Engineer: The target is the anti-anti-sigma factor from Chitinivorax: MQIRTERSDRKMKLILAGYFTFDAYREFKNQYTPLLESGDFSELEIDLGQVEYLDSSALGMLLLLRERMDNKPVVLSNAQGTVKQVLEVANFHHLFTMR

The starting nanobody, numbered sequentially along its chain, is: QVQLVESGGGLVQPGGSLRLSCAASRSFSFFYNMGWYRQAPGKERESVASHDFLGDTEYADSVKGRFTISRDNAKNTVYLQMNSLKPEDTAVYYCTTKDFLERGDSWGQGTQVTVSS

Modelled complex:
Amino acid sequence: MQIRTERSDRKMKLILAGYFTFDAYREFKNQYTPLLESGDFSELEIDLGQVEYLDSSALGMLLLLRERMDNKPVVLSNAQGTVKQVLEVANFHHLFTMR
Amino acid sequence: QVQLVESGGGLVQPGGSLRLSCAASRSFSFFYNMGWYRQAPGKERESVASHDFLGDTEYADSVKGRFTISRDNAKNTVYLQMNSLKPEDTAVYYCTTKDFLERGDSWGQGTQVTVSS
């Protein structure tokens, strides 16, 4: 899986591409941890538009991230096809802002 | 409601070892963390070690290289192997869990660890 970071003002975006599975855990955590420590942003967006597949490990990674974000919003954006369906079946629209 | 039972505490000489165990009364959902906190007399409770449900572990700087957290999901048990114990490690050690799909954190009653000659 590839991860790109974009910053616009106080909004941070992680753009994920490929297979969002357990193999991505260390890189995903390493990418967002410095953002959490800085504290100079108002929301974190996870762009799923280029994610082809995710599994239960990916759902877990998003849950761990949400816990670390405390009260700051985590946005899941651009989920397509099966990825969107898995997120909806898991009721992630109740836990995250989805757009 | 989950009940957590710690065991393995006791009195040990400096440089000694203890292994703490914490057994849960039931299975958790897949998405749960387990960990150890400690509280010494007159101090705040502090995180010692944690084991997330994806297998990542974290340790307090004061115990790195000396303590090892592990878990056995089949037994719903977490362990803390404590080596090279120091008097500063004297505290009540608490097992904790957090289930990300079910409500509420769970805490054990604690087990005393005393490191002295």
């Amino acid at each position: 899986m590839q991860i790109r970071t974009e910053r616009s003002d106080r909004k941070m975006k992680l753009i994920l591409a490929g297979y969002f599975t357990f193999d991505a855990y260390r890189e995903f955590k390493n990418q967002y941890t410095p953002l959490l420590e800085s504290g100079d942003f108002s929301e974190l967006e996870i762009d799923l538009g280029q994610v082809e597949y995710l599994d239960s490990s990916a759902l877990g990674m998003l849950l761990l991230l949400r816990e670390r974000m405390d009260n700051k919003p985590v946005v899941l954006s651009n989920a397509q096809g099966t990825v969107k369906q898995v997120l909806e079946v898991a009721n992630f629209h109740h836990l995250f802002t989805m757009r | 409601q989950v009940q957590l039972v710690e065991s393995g505490g006791g009195l040990v000489q400096p440089g000694g070892s203890l292994r703490l165990s914490c057994a849960a009364s039931r299975s958790f959902s897949f998405f749960y963390n387990m960990g150890w906190y400690r509280q010494a007399p007159g101090k705040e409770r502090e995180s010692v070690a944690s084991h997330d449900f994806l297998g990542d572990t974290e340790y307090a700087d004061s115990v790195k290289g000396r303590f090892t957290i592990s878990r056995d999901n089949a037994k719903n048990t977490v362990y803390l192997q404590m080596n090279s114990l120091k008097p500063e490690d004297t505290a009540v050690y608490y097992c904790t869990t957090k289930d990300f799909l079910e409500r509420g954190d769970s805490w054990g009653q604690g087990t005393q660890v005393t490191v002295s000659s």

Analyst: All the structures and binding effects we discuss are computed, and none is measured.

Engineer: What happens with the binder substitutions F31Y in CDR1 and L54F in CDR2?

Analyst: The starting design, our reference, has no reliable pose, so its contacts are unknown. This design is predicted to bind more weakly. Adding a hydroxyl and an aromatic ring leaves the pose unresolved.

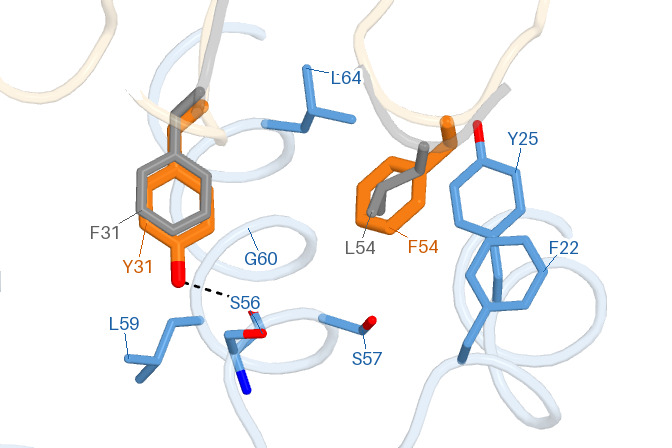
F31Y and L54F near target F22, Y25 and L64, with old side chains gray, new ones orange and target residues blue. Each close-up shows one of several predicted models, with close polar atoms joined by dashes; some don't hold up in repeat predictions, and the text doesn't count them.

Engineer: And D52L, F53L and E58D in CDR2, with L101S in CDR3?

Analyst: None has known partners, and weaker binding is predicted. Without a dependable pose, I can't say whether losing the charge at 52 matters.

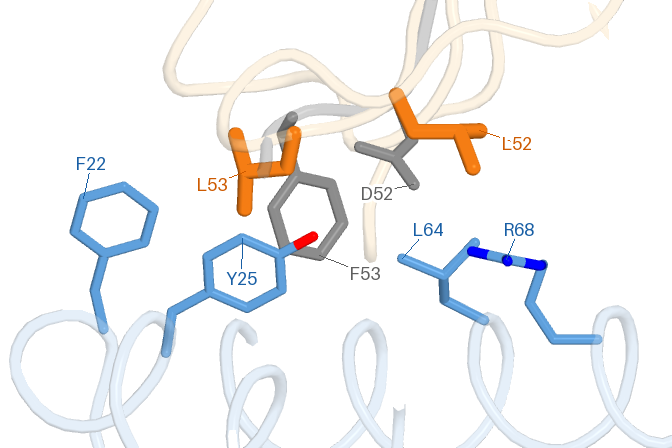
D52L and F53L near target F22, Y25, L64 and R68.

Engineer: What about shrinking two CDR2 side chains, with D52G and L54V?

Analyst: That is predicted to destabilize the complex. Glycine may loosen the loop, but no trustworthy contacts support an explanation.

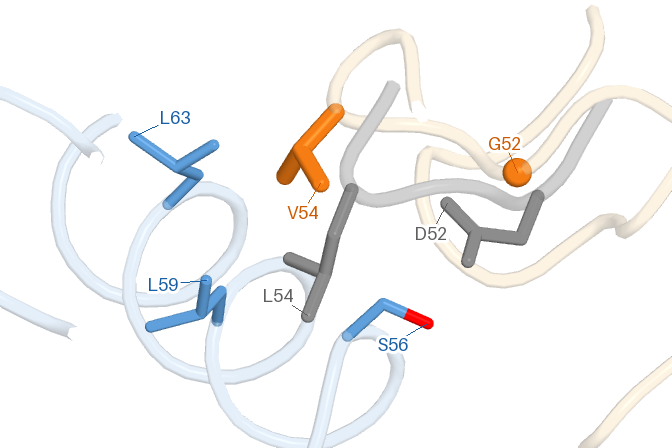
D52G and L54V near target S56, L59 and L63.

Engineer: Suppose CDR1 takes N33I, alongside F53L.

Analyst: The pair is predicted to bind more weakly. Both positions become aliphatic, and the binder's placement stays uncertain.

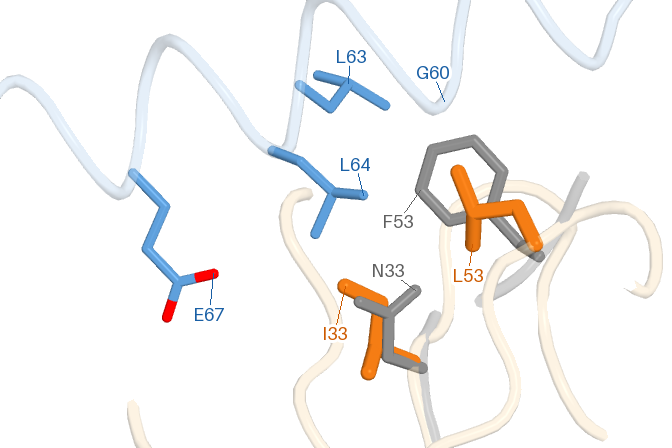
N33I and F53L near target G60, L63, L64 and E67.

Engineer: How do larger side chains fare, with F53W and L54F?

Analyst: They are predicted to destabilize the complex. The extra aromatic surface yields no convincing pose.

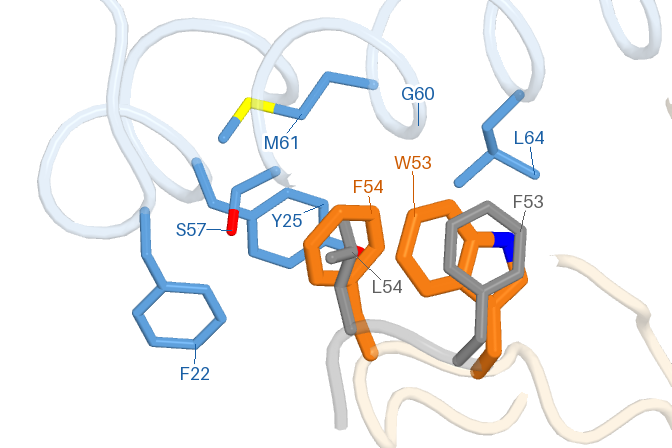
F53W and L54F near target F22, Y25, M61 and L64.

Engineer: And F53E with L54A?

Analyst: Binding is again predicted to be weaker. This removes hydrophobic surface from CDR2, though the pose is too doubtful to show what is lost.

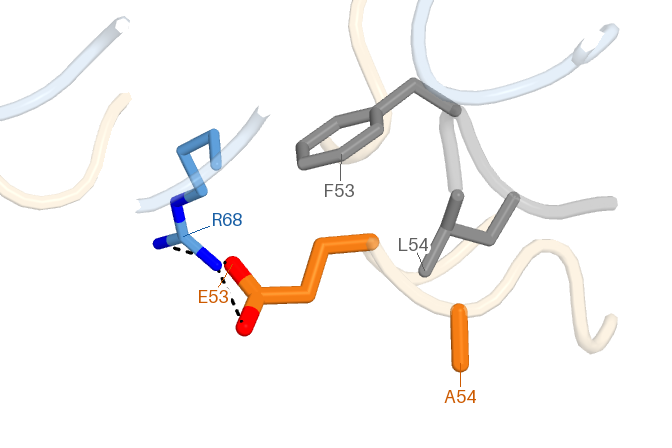
F53E and L54A with target R68.

Engineer: What do L54I, D56K, E58Q and L101G do?

Analyst: The model predicts weaker binding. CDR2 loses two acids and gains a positive charge, but there is still no settled interface to interpret.

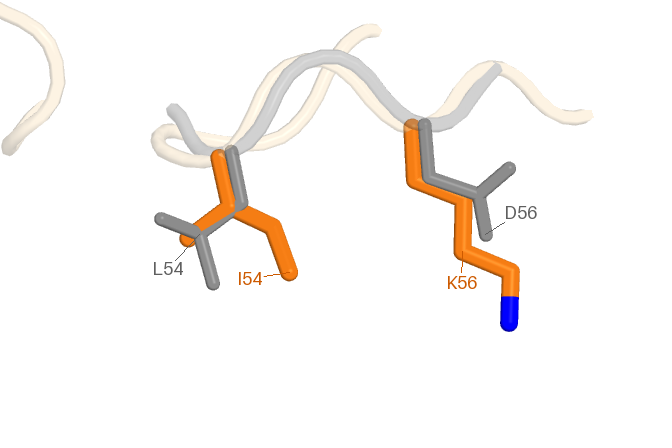
L54I and D56K, with no target residue close enough to draw.

Engineer: What about L101I and R103G in CDR3?

Analyst: Neither old residue has known contacts. This design is predicted to bind more tightly and becomes the reference. A credible pose appears, with I101 grazing target L63 and G103 making no lasting contact. Removing a bulky charge may let the loop settle, but the contacts don't explain the gain or separate the substitutions.

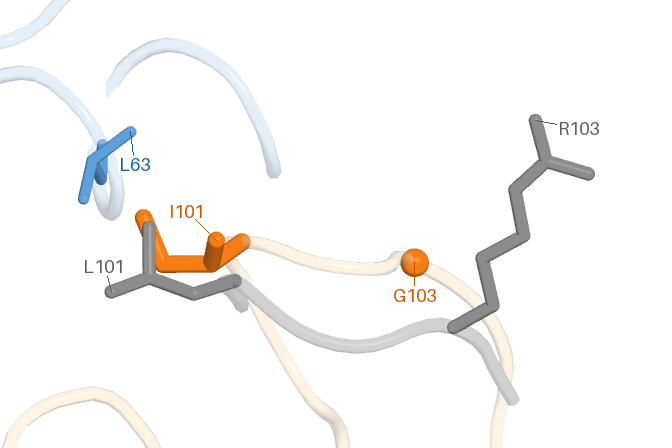
L101I and R103G with target L63.

Engineer: On that reference, what about N33D and D52T?

Analyst: Binder N33 brushes target L64, while D52 lies against Y25 and L64 and hydrogen-bonds to Y25. The design is predicted to destabilize the complex, and the pose becomes unreliable. Threonine may not reproduce the aspartate's hydrogen bond, and D33 may sit poorly by a hydrophobic leucine.

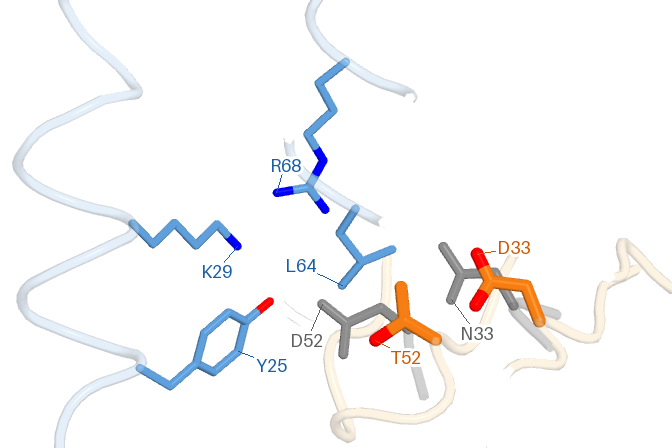
N33D and D52T near target Y25, K29, L64 and R68.

Engineer: And F31V, D52P, D56W and K98H?

Analyst: Besides D52's contacts, binder F31 rests on target G60 and L63. Binder D56 touches Y25 and forms salt bridges with R26 and K29, while K98 in CDR3 forms one with E67. Much weaker binding is predicted, with no dependable pose. Losing several charge pairs is a plausible cause, though proline could also distort CDR2.

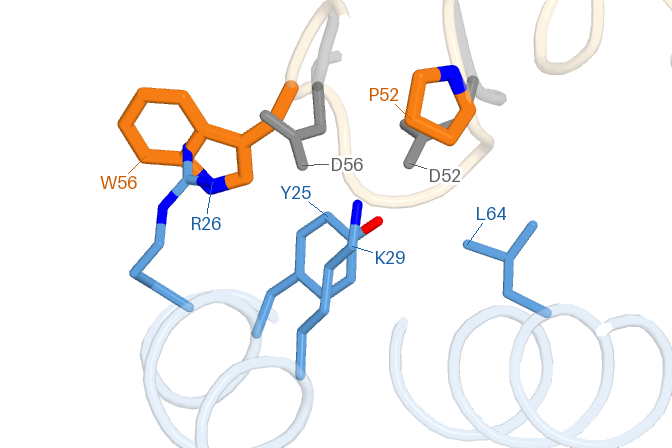
D52P and D56W near target Y25, R26, K29 and L64.

Engineer: What if only two of those positions change, as D52F and K98N?

Analyst: Those hold the hydrogen bond to target Y25 and the salt bridge to E67. The design is predicted to destabilize the complex greatly, and no clear pose remains. Phenylalanine cannot make that hydrogen bond and asparagine has no charge, so either loss could matter.

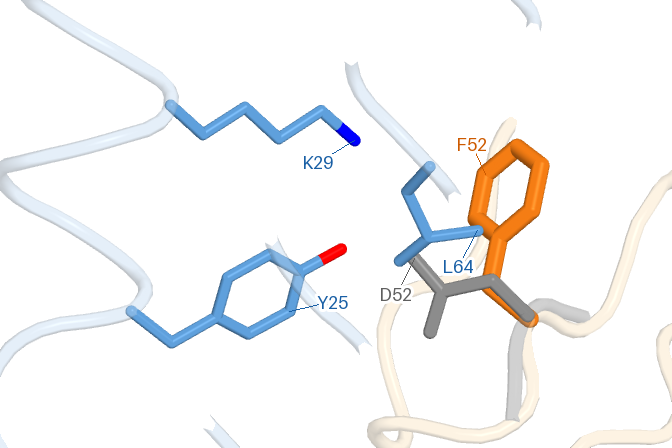
D52F near target Y25, K29 and L64.

Engineer: How about M34V in CDR1, with F53M, L54F and D56E?

Analyst: Binder M34 has no stable target contact, F53 touches G60 and L64, and D56 touches Y25 and pairs with R26 and K29. L54 sits among target F22, Y25, S57, M61 and L64. Tighter binding is predicted, making this the reference.

F54 keeps the same neighbors and may fill that largely hydrophobic pocket better, although earlier designs containing it lost ground. M53 keeps only G60, E56 keeps only K29, and V34 makes no contact. The pose shifts, bringing binder Y32 onto L63 and L64 with a hydrogen bond to E67. The F31 contact with L63, the D52 bond to Y25 and a salt bridge from binder E58 to K29 disappear. No single substitution can take the credit.

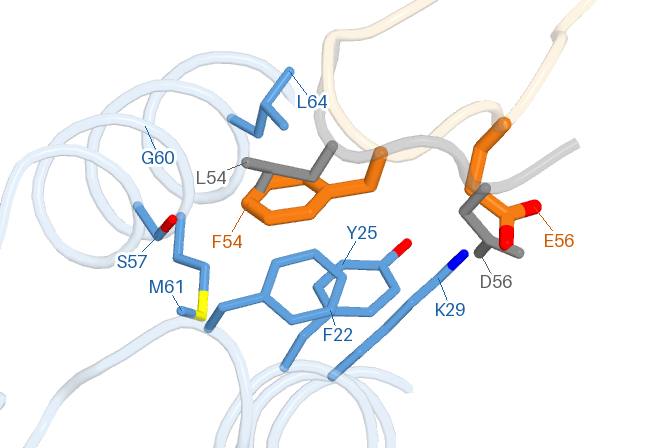
L54F and D56E near target F22, Y25, K29, M61 and L64.

Engineer: What follows from Y32W, F54Y, K98N and F100Y?

Analyst: Binder Y32, F54 and K98 hold the contacts just described, and F100 lies on target L59, G60 and L63. This design is predicted to bind far more weakly and has no reliable pose. Hydroxyls may be unwelcome on those hydrophobic surfaces, and both polar links to E67 are altered.

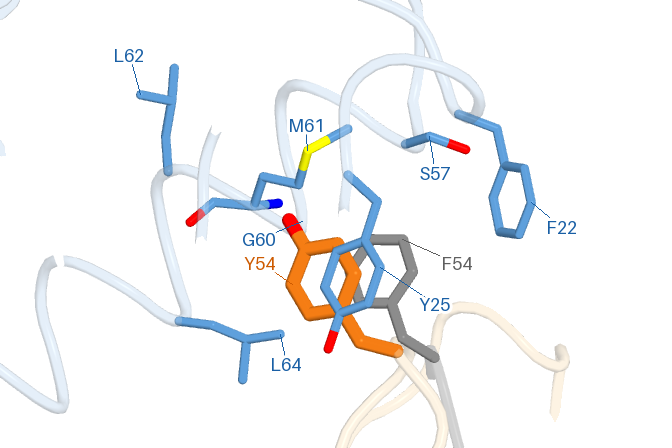
F54Y near target F22, Y25, M61 and L64.

Engineer: And the subtler Y32F with D52N?

Analyst: Binder Y32 covers target L63, L64 and E67, hydrogen-bonding to the last, and D52 now touches L64 and forms a salt bridge with R68. The pair is predicted to destabilize the complex. F32 has no persistent contact, and N52 keeps only L64. Binder E56 gains Y25, but E58 loses its bridge to R68, and E102 leaves H94 and L95. The hydroxyl, the charge or both probably help anchor the binder.

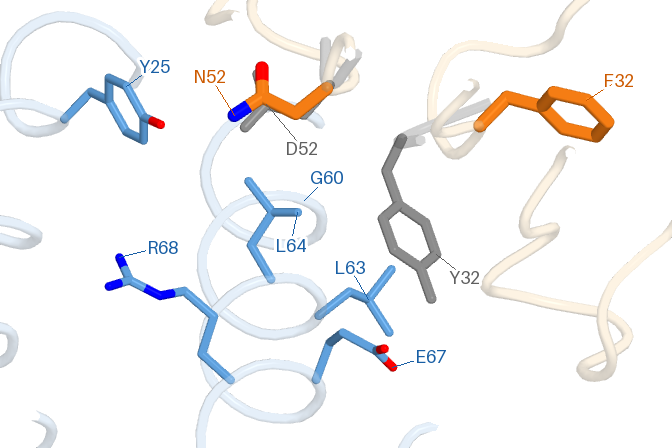
Y32F and D52N near target L63, L64, E67 and R68.

Engineer: What about G104L and D105A in CDR3?

Analyst: Neither old residue touches the target consistently. The design is predicted to bind much more tightly and becomes the reference. The new side chains make no steady contact either, but their neighbors rearrange. Binder F100 trades target L63 for S56, I101 reaches A90, and E102 leaves L95 and forms a backbone-to-backbone hydrogen bond with A90. Replacing a flexible glycine or removing a charge may favor this loop shape.

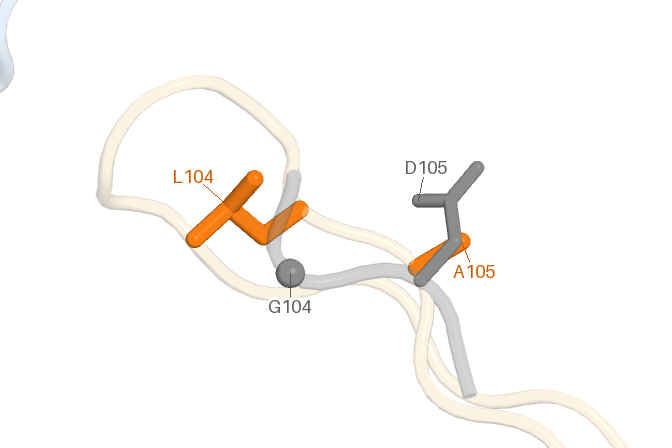
G104L and D105A, with no target residue close enough to draw.

Engineer: How do Y32V and F54I compare?

Analyst: Binder Y32 still spans target L63, L64 and E67, and F54 occupies the pocket by F22 and M61. Far weaker binding is predicted, and the pose is no longer credible. The smaller, branched side chains probably cover these surfaces poorly, and valine cannot hydrogen-bond to E67.

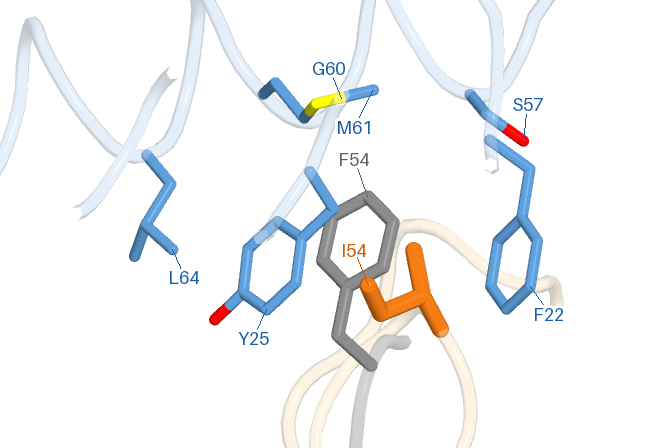
F54I near target F22, Y25, S57, M61 and L64.

Engineer: And Y32F, N33H, D99S and F100V?

Analyst: Binder Y32 and N33 both touch target L64 and hydrogen-bond to E67. D99 skims L63, and F100 rests on S56, L59 and G60. The design is predicted to destabilize the complex greatly.

F32 lies on G60, L63, L64 and E67 without the hydrogen bond, H33 loses contact, S99 still skims L63, and V100 only grazes its surroundings. New hydrogen bonds from binder E56 to Y25 and E102 to N91 come at the expense of the E58 bridge to R68 and the E102 contact with H94. Lost bonds to E67 and looser packing at 100 are likely contributors.

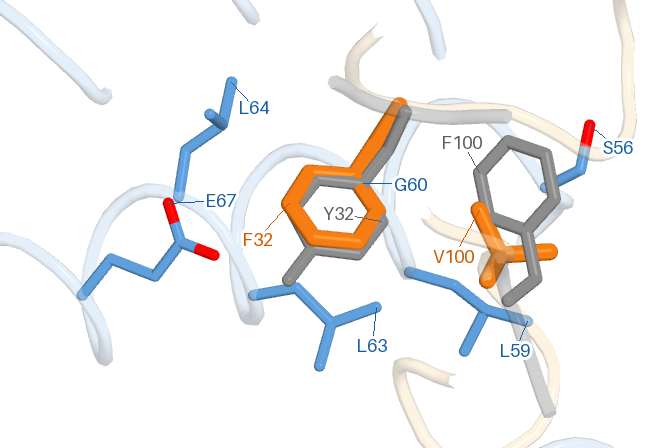
Y32F and F100V near target S56, L59, G60, L63, L64 and E67.

Engineer: Which design comes out best overall?

Analyst: The one carrying M34V, F53M, L54F, D56E, L101I, R103G, G104L and D105A. It has a well-defined modelled interface and is predicted to bind much more tightly than the start: QVQLVESGGGLVQPGGSLRLSCAASRSFSFFYNVGWYRQAPGKERESVASHDMFGETEYADSVKGRFTISRDNAKNTVYLQMNSLKPEDTAVYYCTTKDFIEGLASWGQGTQVTVSS

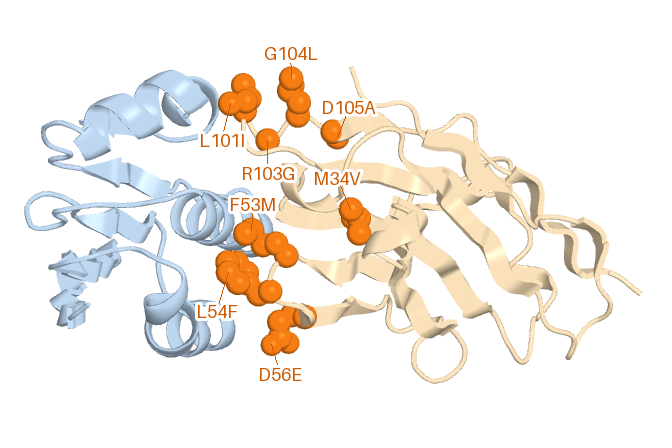
The whole final complex, with the target pale blue, the binder pale orange and side chains that differ from the start as orange spheres.

Engineer: What does this target want from a binder?

Analyst: The predictions favor hydrophobic packing on its helices, bordered by matched polar groups. Binder F54 fills the pocket lined by target F22, Y25, S57, M61 and L64, while F100 covers S56, L59 and G60. Target E67 takes hydrogen bonds from binder Y32 and N33 and a salt bridge from K98. Acids at binder 52 and 58 meet target R68, and one at 56 meets K29. In CDR3, I101 and E102 engage target A90, N91 and H94, apparently helped by uncharged residues at 103 to 105.

The predictions argue against shrinking the rings at binder 32, 54 and 100, dropping the hydroxyl at 32, or neutralizing 52 and 98. Since every design changes several residues, these preferences remain inferences.